Substitutions in a minibinder against a Tistrella SinR family protein

A helical tryptophan is the most distinctive residue of this site on a SinR family protein from Tistrella, the target of a 64-residue, three-helix minibinder. All structures and binding outcomes described here are computed, not measured.

Target sequence: MAVYLVTYELRAEGQSYDRLHKALASVAHAHALEDAWLIDLEASAEMVRGWLAQYMDDELDRLMVVEVKGDLAALNLGRGAEAWLQKRV

Starting binder sequence: SRLEELAAGMTAEELRRFDEVVKGLFERRLELMREEGASEDEIAQEEAQRDLFVYKMKRLLAQQ

Structure prediction before any mutation:
């Protein structure tokens, strides 16, 4: 099990991306910034990328998945994300 | 496709694990959608996404 920072650029006009957001919300998560989520699951970063890419445009959208280790600093994260993160990192 | 590119970098065991993990995530997503009362159209769209993933993975795993 590992904590990931998932961040993206959503560039396909006309796509709502609601399904991407709801997929991220279906695991242990915190929506830390507008385009960045913290998630916790038993998968590699490559598997997380492969999973989330199912909800994204293969050509236009961008996605980066980075494992979060101990050296992290945050300011004014979204809805309880700081507390969420402190319990796991 | 992006899925085919990802599979090319995996061993057969890694690919089977990936298949298991993502199928589980789809099923958990669908379970939550049903519990939260998502519309029939939303559920059908997610089921179609899962089914497409399952179809592609059957082909990739068969190449092992």
């Amino acid at each position: 099990m590992a904590v990931y920072l998932v961040t993206y650029e959503l560039r396909a006009e006309g796509q709502s991306y609601d399904r991407l957001h709801k997929a991220l919300a279906s695991v242990a998560h915190a929506h830390a910034l507008e385009d960045a989520w913290l998630i916790d699951l038993e998968a590699s970063a490559e598997m997380v990328r492969g999973w989330l890419a199912q909800y994204m445009d293969d050509e236009l959208d961008r996605l980066m998945v980075v494992e979060v280790k101990g050296d992290l600093a945050a300011l004014n994260l979204g809805r309880g994300a700081e507390a969420w993160l402190q319990k796991r990192v | 496709s992006r899925l085919e590119e990802l599979a090319a970098g995996m061993t057969a065991e890694e690919l089977r694990r990936f298949d298991e993990v993502v199928k589980g995530l789809f099923e958990r997503r669908l379970e939550l959608m049903r519990e939260e009362g998502a519309s029939e159209d939303e559920i059908a769209q997610e089921e179609a996404q899962r089914d497409l993933f399952v179809y592609k993975m059957k082909r990739l795993l068969a190449q092992q």

In the starting model, binder helix 2 lays Val22 and Leu25 against target Trp51, and Phe18 against target Met47 and Gly50. Helix 3 meets a more polar patch formed by target Arg19, Lys22, Gln54 and Tyr55. Each design is made from, and compared with, the best one so far, called the parent sequence. All substitutions are in the binder.

(1) Arg29Asn makes the modelled interaction much stronger and is carried forward. On helix 2, the arginine lies against target Lys22, Ala23 and Ser26, whereas asparagine touches only Ser26. Removing a long cation from beside Lys22 may relieve crowding and repulsion. Binder Glu42 also no longer sits close to the like-charged target Asp18.

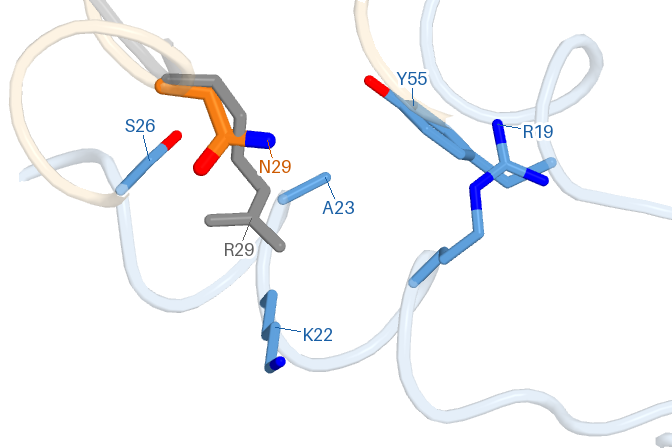
Arg29Asn near target Arg19, Lys22, Ala23, Ser26 and Tyr55, with the old side chain gray, the new one orange and target residues blue. Throughout, dashed lines are the polar contacts of just the one model drawn; some don't hold up in repeat predictions, and the text doesn't count them.

(2) Arg2Asn + Phe18Tyr + Glu42Ser ranks worse than the parent sequence. Tyrosine keeps the ring's contacts with target Met47 and Gly50, but position 2 loses its hydrogen bond to the backbone of target Asp58, and position 42 its salt bridge with target Lys22. Binder Phe26 and Phe53 also leave target Tyr55 and Gln54, respectively. No single substitution can be blamed.

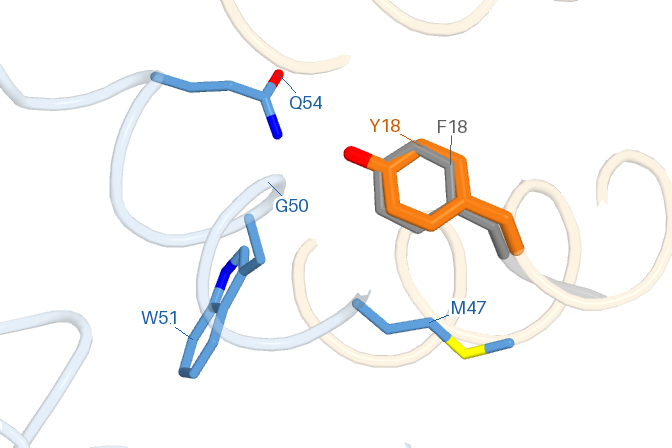
Phe18Tyr beside target Met47, Gly50, Trp51 and Gln54.

(3) Phe26Thr + Gln49Leu leaves the ranking about level and is not kept. Threonine gives up the ring's packing against target Gln54 and Tyr55. Leucine, on helix 3, touches both, but cannot make glutamine's hydrogen bonds to target Arg19 and the Gln54 backbone. Its nonpolar contact may offset these losses.

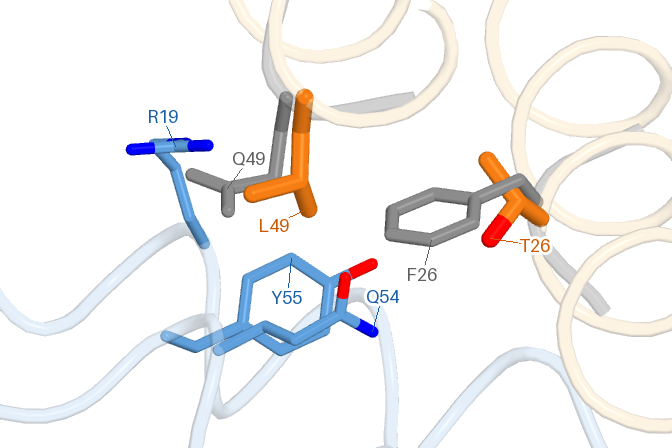
Gln49Leu and Phe26Thr with target Arg19, Gln54 and Tyr55.

(4) Val21Ile + Asn29Arg + Glu46Gln is far inferior by the score, and the binder cannot be placed reliably. In the parent sequence, Val21 touches target Met47, while binder Glu46 forms a salt bridge with target Arg19 and a hydrogen bond with target Tyr55. Neutralizing this glutamate and restoring the unfavorable Arg29 plausibly both contribute.

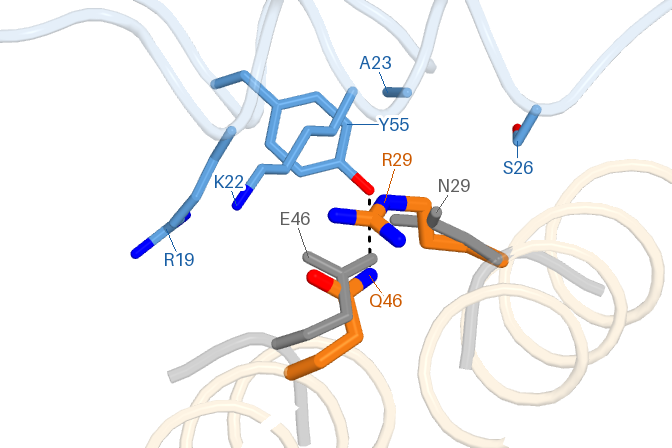
Asn29Arg and Glu46Gln with target Arg19, Lys22, Ala23, Ser26 and Tyr55.

(5) With Glu14Asn + Phe18Arg, the modelled interaction becomes much weaker, and no dependable complex emerges. The parent's Glu14 only grazes target Met47, while Phe18 covers Met47 and Gly50. A charged arginine probably suits that nonpolar patch poorly, although the two substitutions are not separated.

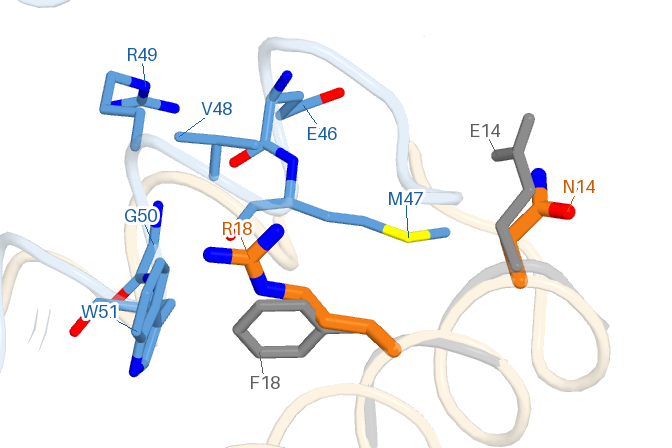
Phe18Arg and Glu14Asn, laid onto the parent's pose, near target Met47, Arg49, Gly50 and Trp51.

(6) Val21Tyr + Gln45Asp + Glu46Tyr ranks far worse, leaving the binder's placement uncertain. Tyrosine may be too bulky where valine meets target Met47. On helix 3, the substitutions shorten a side chain that rests on target Arg19 and remove the charge that pairs with it. Any of these could be responsible.

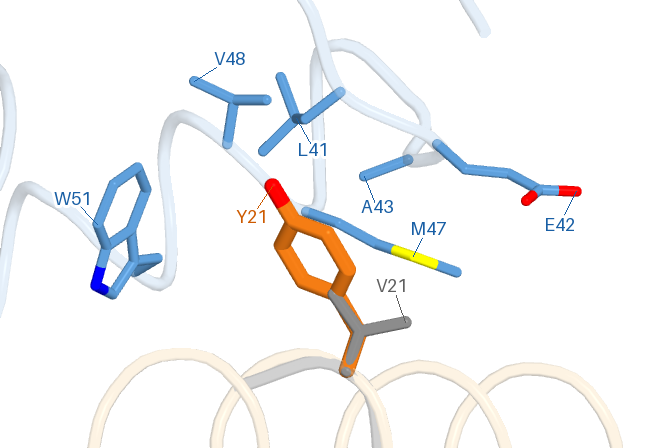
Val21Tyr, overlaid on the parent's pose, near target Leu41, Met47 and Trp51.

(7) Phe18Ser + Glu42Asp greatly weakens the modelled interaction and yields no trustworthy arrangement of the chains. Serine offers little to replace the ring on target Met47 and Gly50. Aspartate retains the charge that pairs with target Lys22, but may lack the reach.

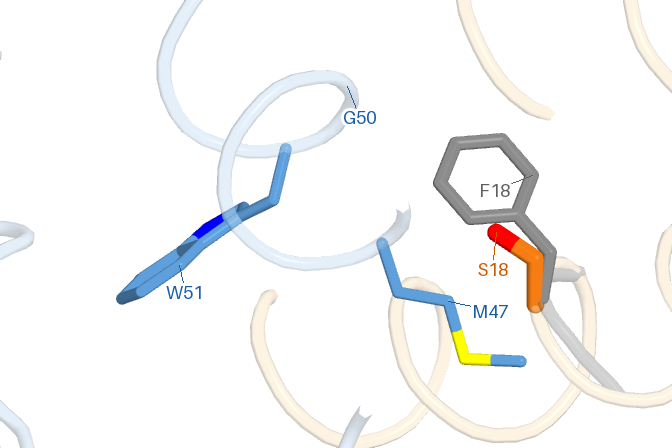
Phe18Ser, placed in the parent's pose, with target Met47, Gly50 and Trp51.

(8) Leu3Pro + Arg28Lys + Gln45Met scores about the same, so the parent sequence stays. Methionine rests on target Arg19 as glutamine does, suggesting that this contact needs no amide. Lysine, like arginine, only brushes target Ser26, and proline loses a marginal contact with target Gln54. Binder Ser1 replaces Arg2 in hydrogen bonding to target Asp58, while binder Glu5 approaches that like charge.

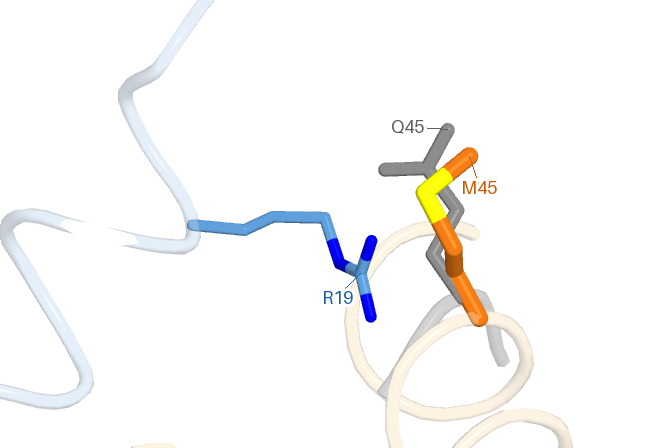
Gln45Met beside target Arg19.

(9) Glu14Ile alone is far inferior by the score. Both side chains at this helix 2 position make only glancing contact with target Met47, so the contacts do not explain the drop.

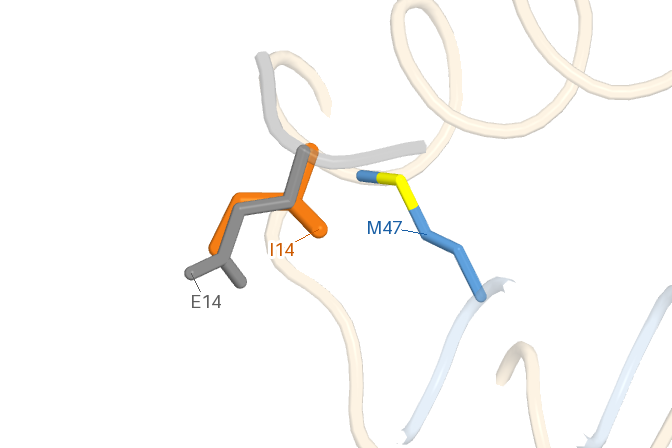
Glu14Ile beside target Met47.

(10) Phe18Ser by itself ranks far worse, with no reliably placed complex. This substitution is therefore sufficient for a loss like that of design 7. Because target Gly50 has no side chain, it probably leaves a hollow beside Met47 that a ring fills and serine cannot.

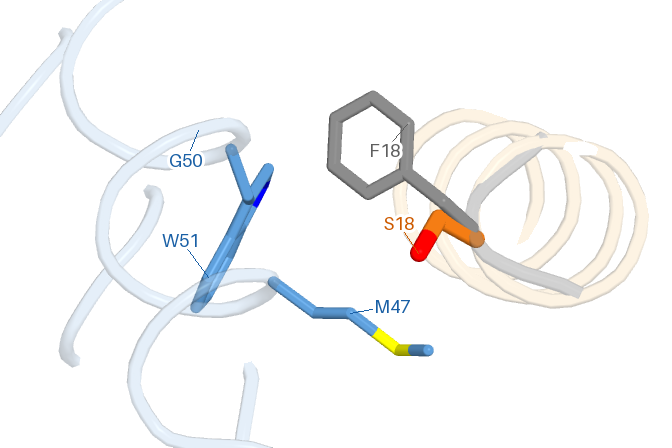
Phe18Ser, superimposed on the parent's pose, facing target Met47, Gly50 and Trp51.

(11) Asn29Glu weakens the modelled interaction. Glutamate keeps the contact with target Ser26, adds packing against target Ala23, and hydrogen bonds to the Ala23 backbone and target Tyr55. These gains do not account for the result; one possibility is that partly burying a charge costs more than they return.

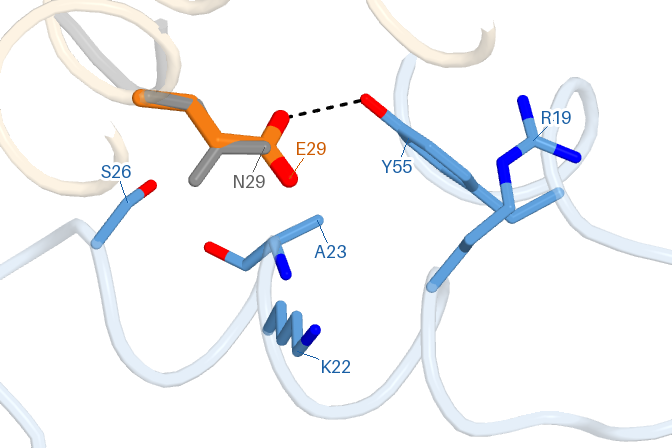
Asn29Glu among target Arg19, Lys22, Ala23, Ser26 and Tyr55.

(12) Arg2Asn + Phe26Tyr is far superior by the score and becomes the parent sequence. Where phenylalanine leans on target Gln54 and Tyr55, tyrosine hydrogen bonds to Gln54, and binder Gln49 gains contact with Tyr55. Asn2 loses the hydrogen bond to target Asp58 and only skims the surface. The added hydroxyl is the likelier cause, but it is not tested alone.

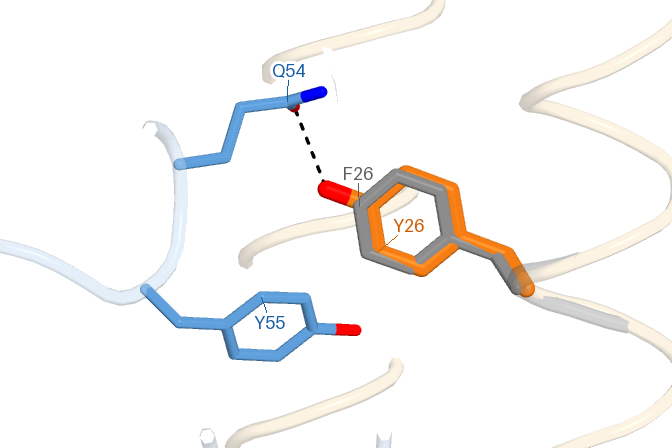
Phe26Tyr with target Gln54 and Tyr55.

(13) Asn2Phe + Phe18Val + Asn29Glu ranks far worse. The binder adopts a different pose, in which Phe2 grazes target Glu42 and neither Val18 nor Glu29 holds a steady contact. This agrees with the earlier costs of removing the ring at 18 and placing glutamate at 29.

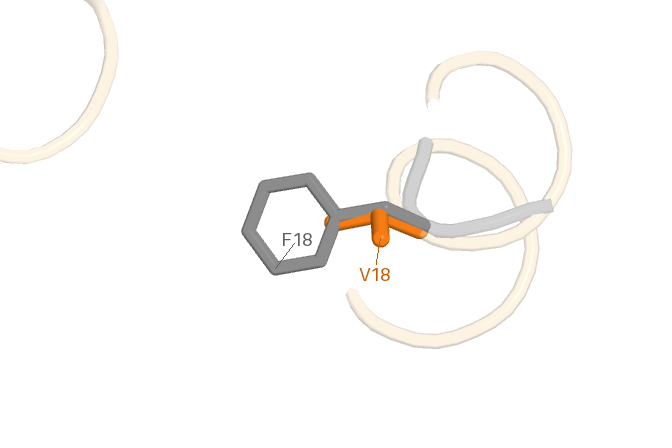
Phe18Val, with the parent binder laid onto the new pose and no target residue near enough to draw.

(14) Arg28His + Asn29Pro + Ala38Glu gives a much weaker modelled interaction and no credible placement. In the parent sequence, positions 28 and 29 adjoin target Ser26, while loop residue Ala38 has no lasting contact. Proline lacks a backbone amide hydrogen and may distort helix 2, though its effect is not isolated.

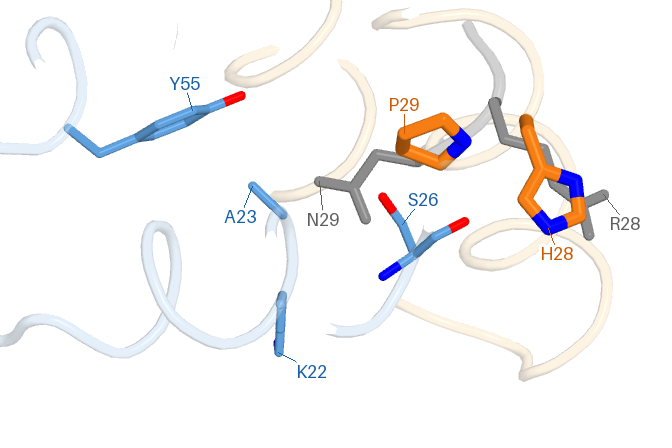
Asn29Pro and Arg28His near target Lys22, Ala23, Ser26 and Tyr55.

(15) Tyr26Asn is far inferior to the parent sequence by the score. The hydrogen bond to target Gln54 disappears, and asparagine scarcely reaches target Trp51 and Tyr55. Binder Gln49 also loses its hold on Gln54, and binder Glu46 its packing against Tyr55. Tyrosine's length appears to support this cluster; the short threonine of design 3 may have been compensated by Leu49.

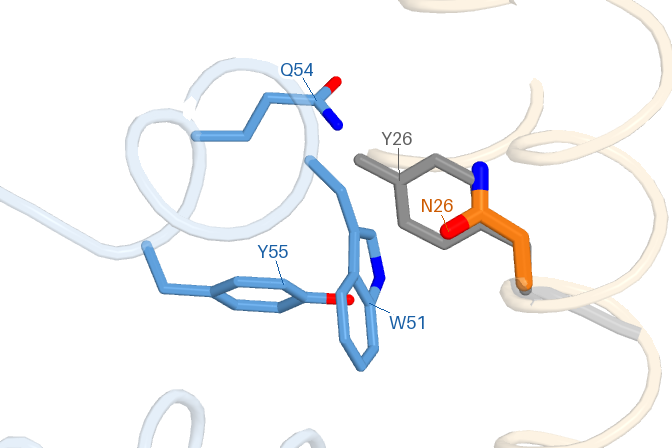
Tyr26Asn with target Trp51, Gln54 and Tyr55.

(16) Gly9Lys + Asn29Thr + Ala38Asp strengthens the modelled interaction and is kept. Two previously unengaged positions form salt bridges: Lys9 on helix 1 with target Glu46, despite nearby target Arg49, and Asp38 with target Lys22, which gives up binder Glu42. Thr29 hydrogen bonds to target Ser26 and adds contact with Lys22 and Ala23. Binder Arg28 and Leu32 also gain packing. The three substitutions' contributions cannot be separated.

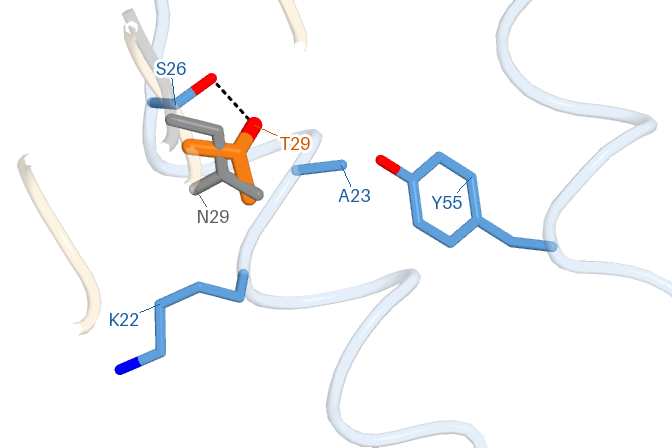
Asn29Thr with target Lys22, Ala23, Ser26 and Tyr55.

Design 16 is the best overall, ranking far better than the start, with a confidently predicted interface. It carries Arg2Asn + Gly9Lys + Phe26Tyr + Arg29Thr + Ala38Asp.

Final binder sequence: SNLEELAAKMTAEELRRFDEVVKGLYERTLELMREEGDSEDEIAQEEAQRDLFVYKMKRLLAQQ

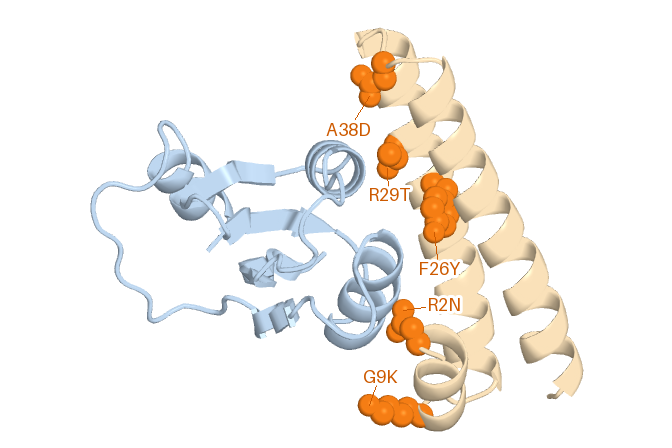
The final complex, with the target pale blue, the binder pale orange and side chains that differ from the start as orange spheres.

Against this target, the predictions favor a nonpolar core on binder helix 2, with Phe18 over target Met47 and Gly50, and Val22 and Leu25, neither of them varied, against target Trp51. Beside it they favor tyrosine at 26, reaching target Gln54, and a small, neutral, polar residue at 29, facing target Ser26. The best model also matches the surrounding charges, with binder Glu46 and Gln49 at target Arg19, binder Glu36 and Asp38 at target Lys22, and binder Lys9 at target Glu46.

The predictions disfavor losing the ring at binder position 18, asparagine at 26, long charged residues at 29 and, for unclear reasons, isoleucine at 14. Proline at 29 and loss of the acid at 46 also look unfavorable, although they appear only alongside other substitutions.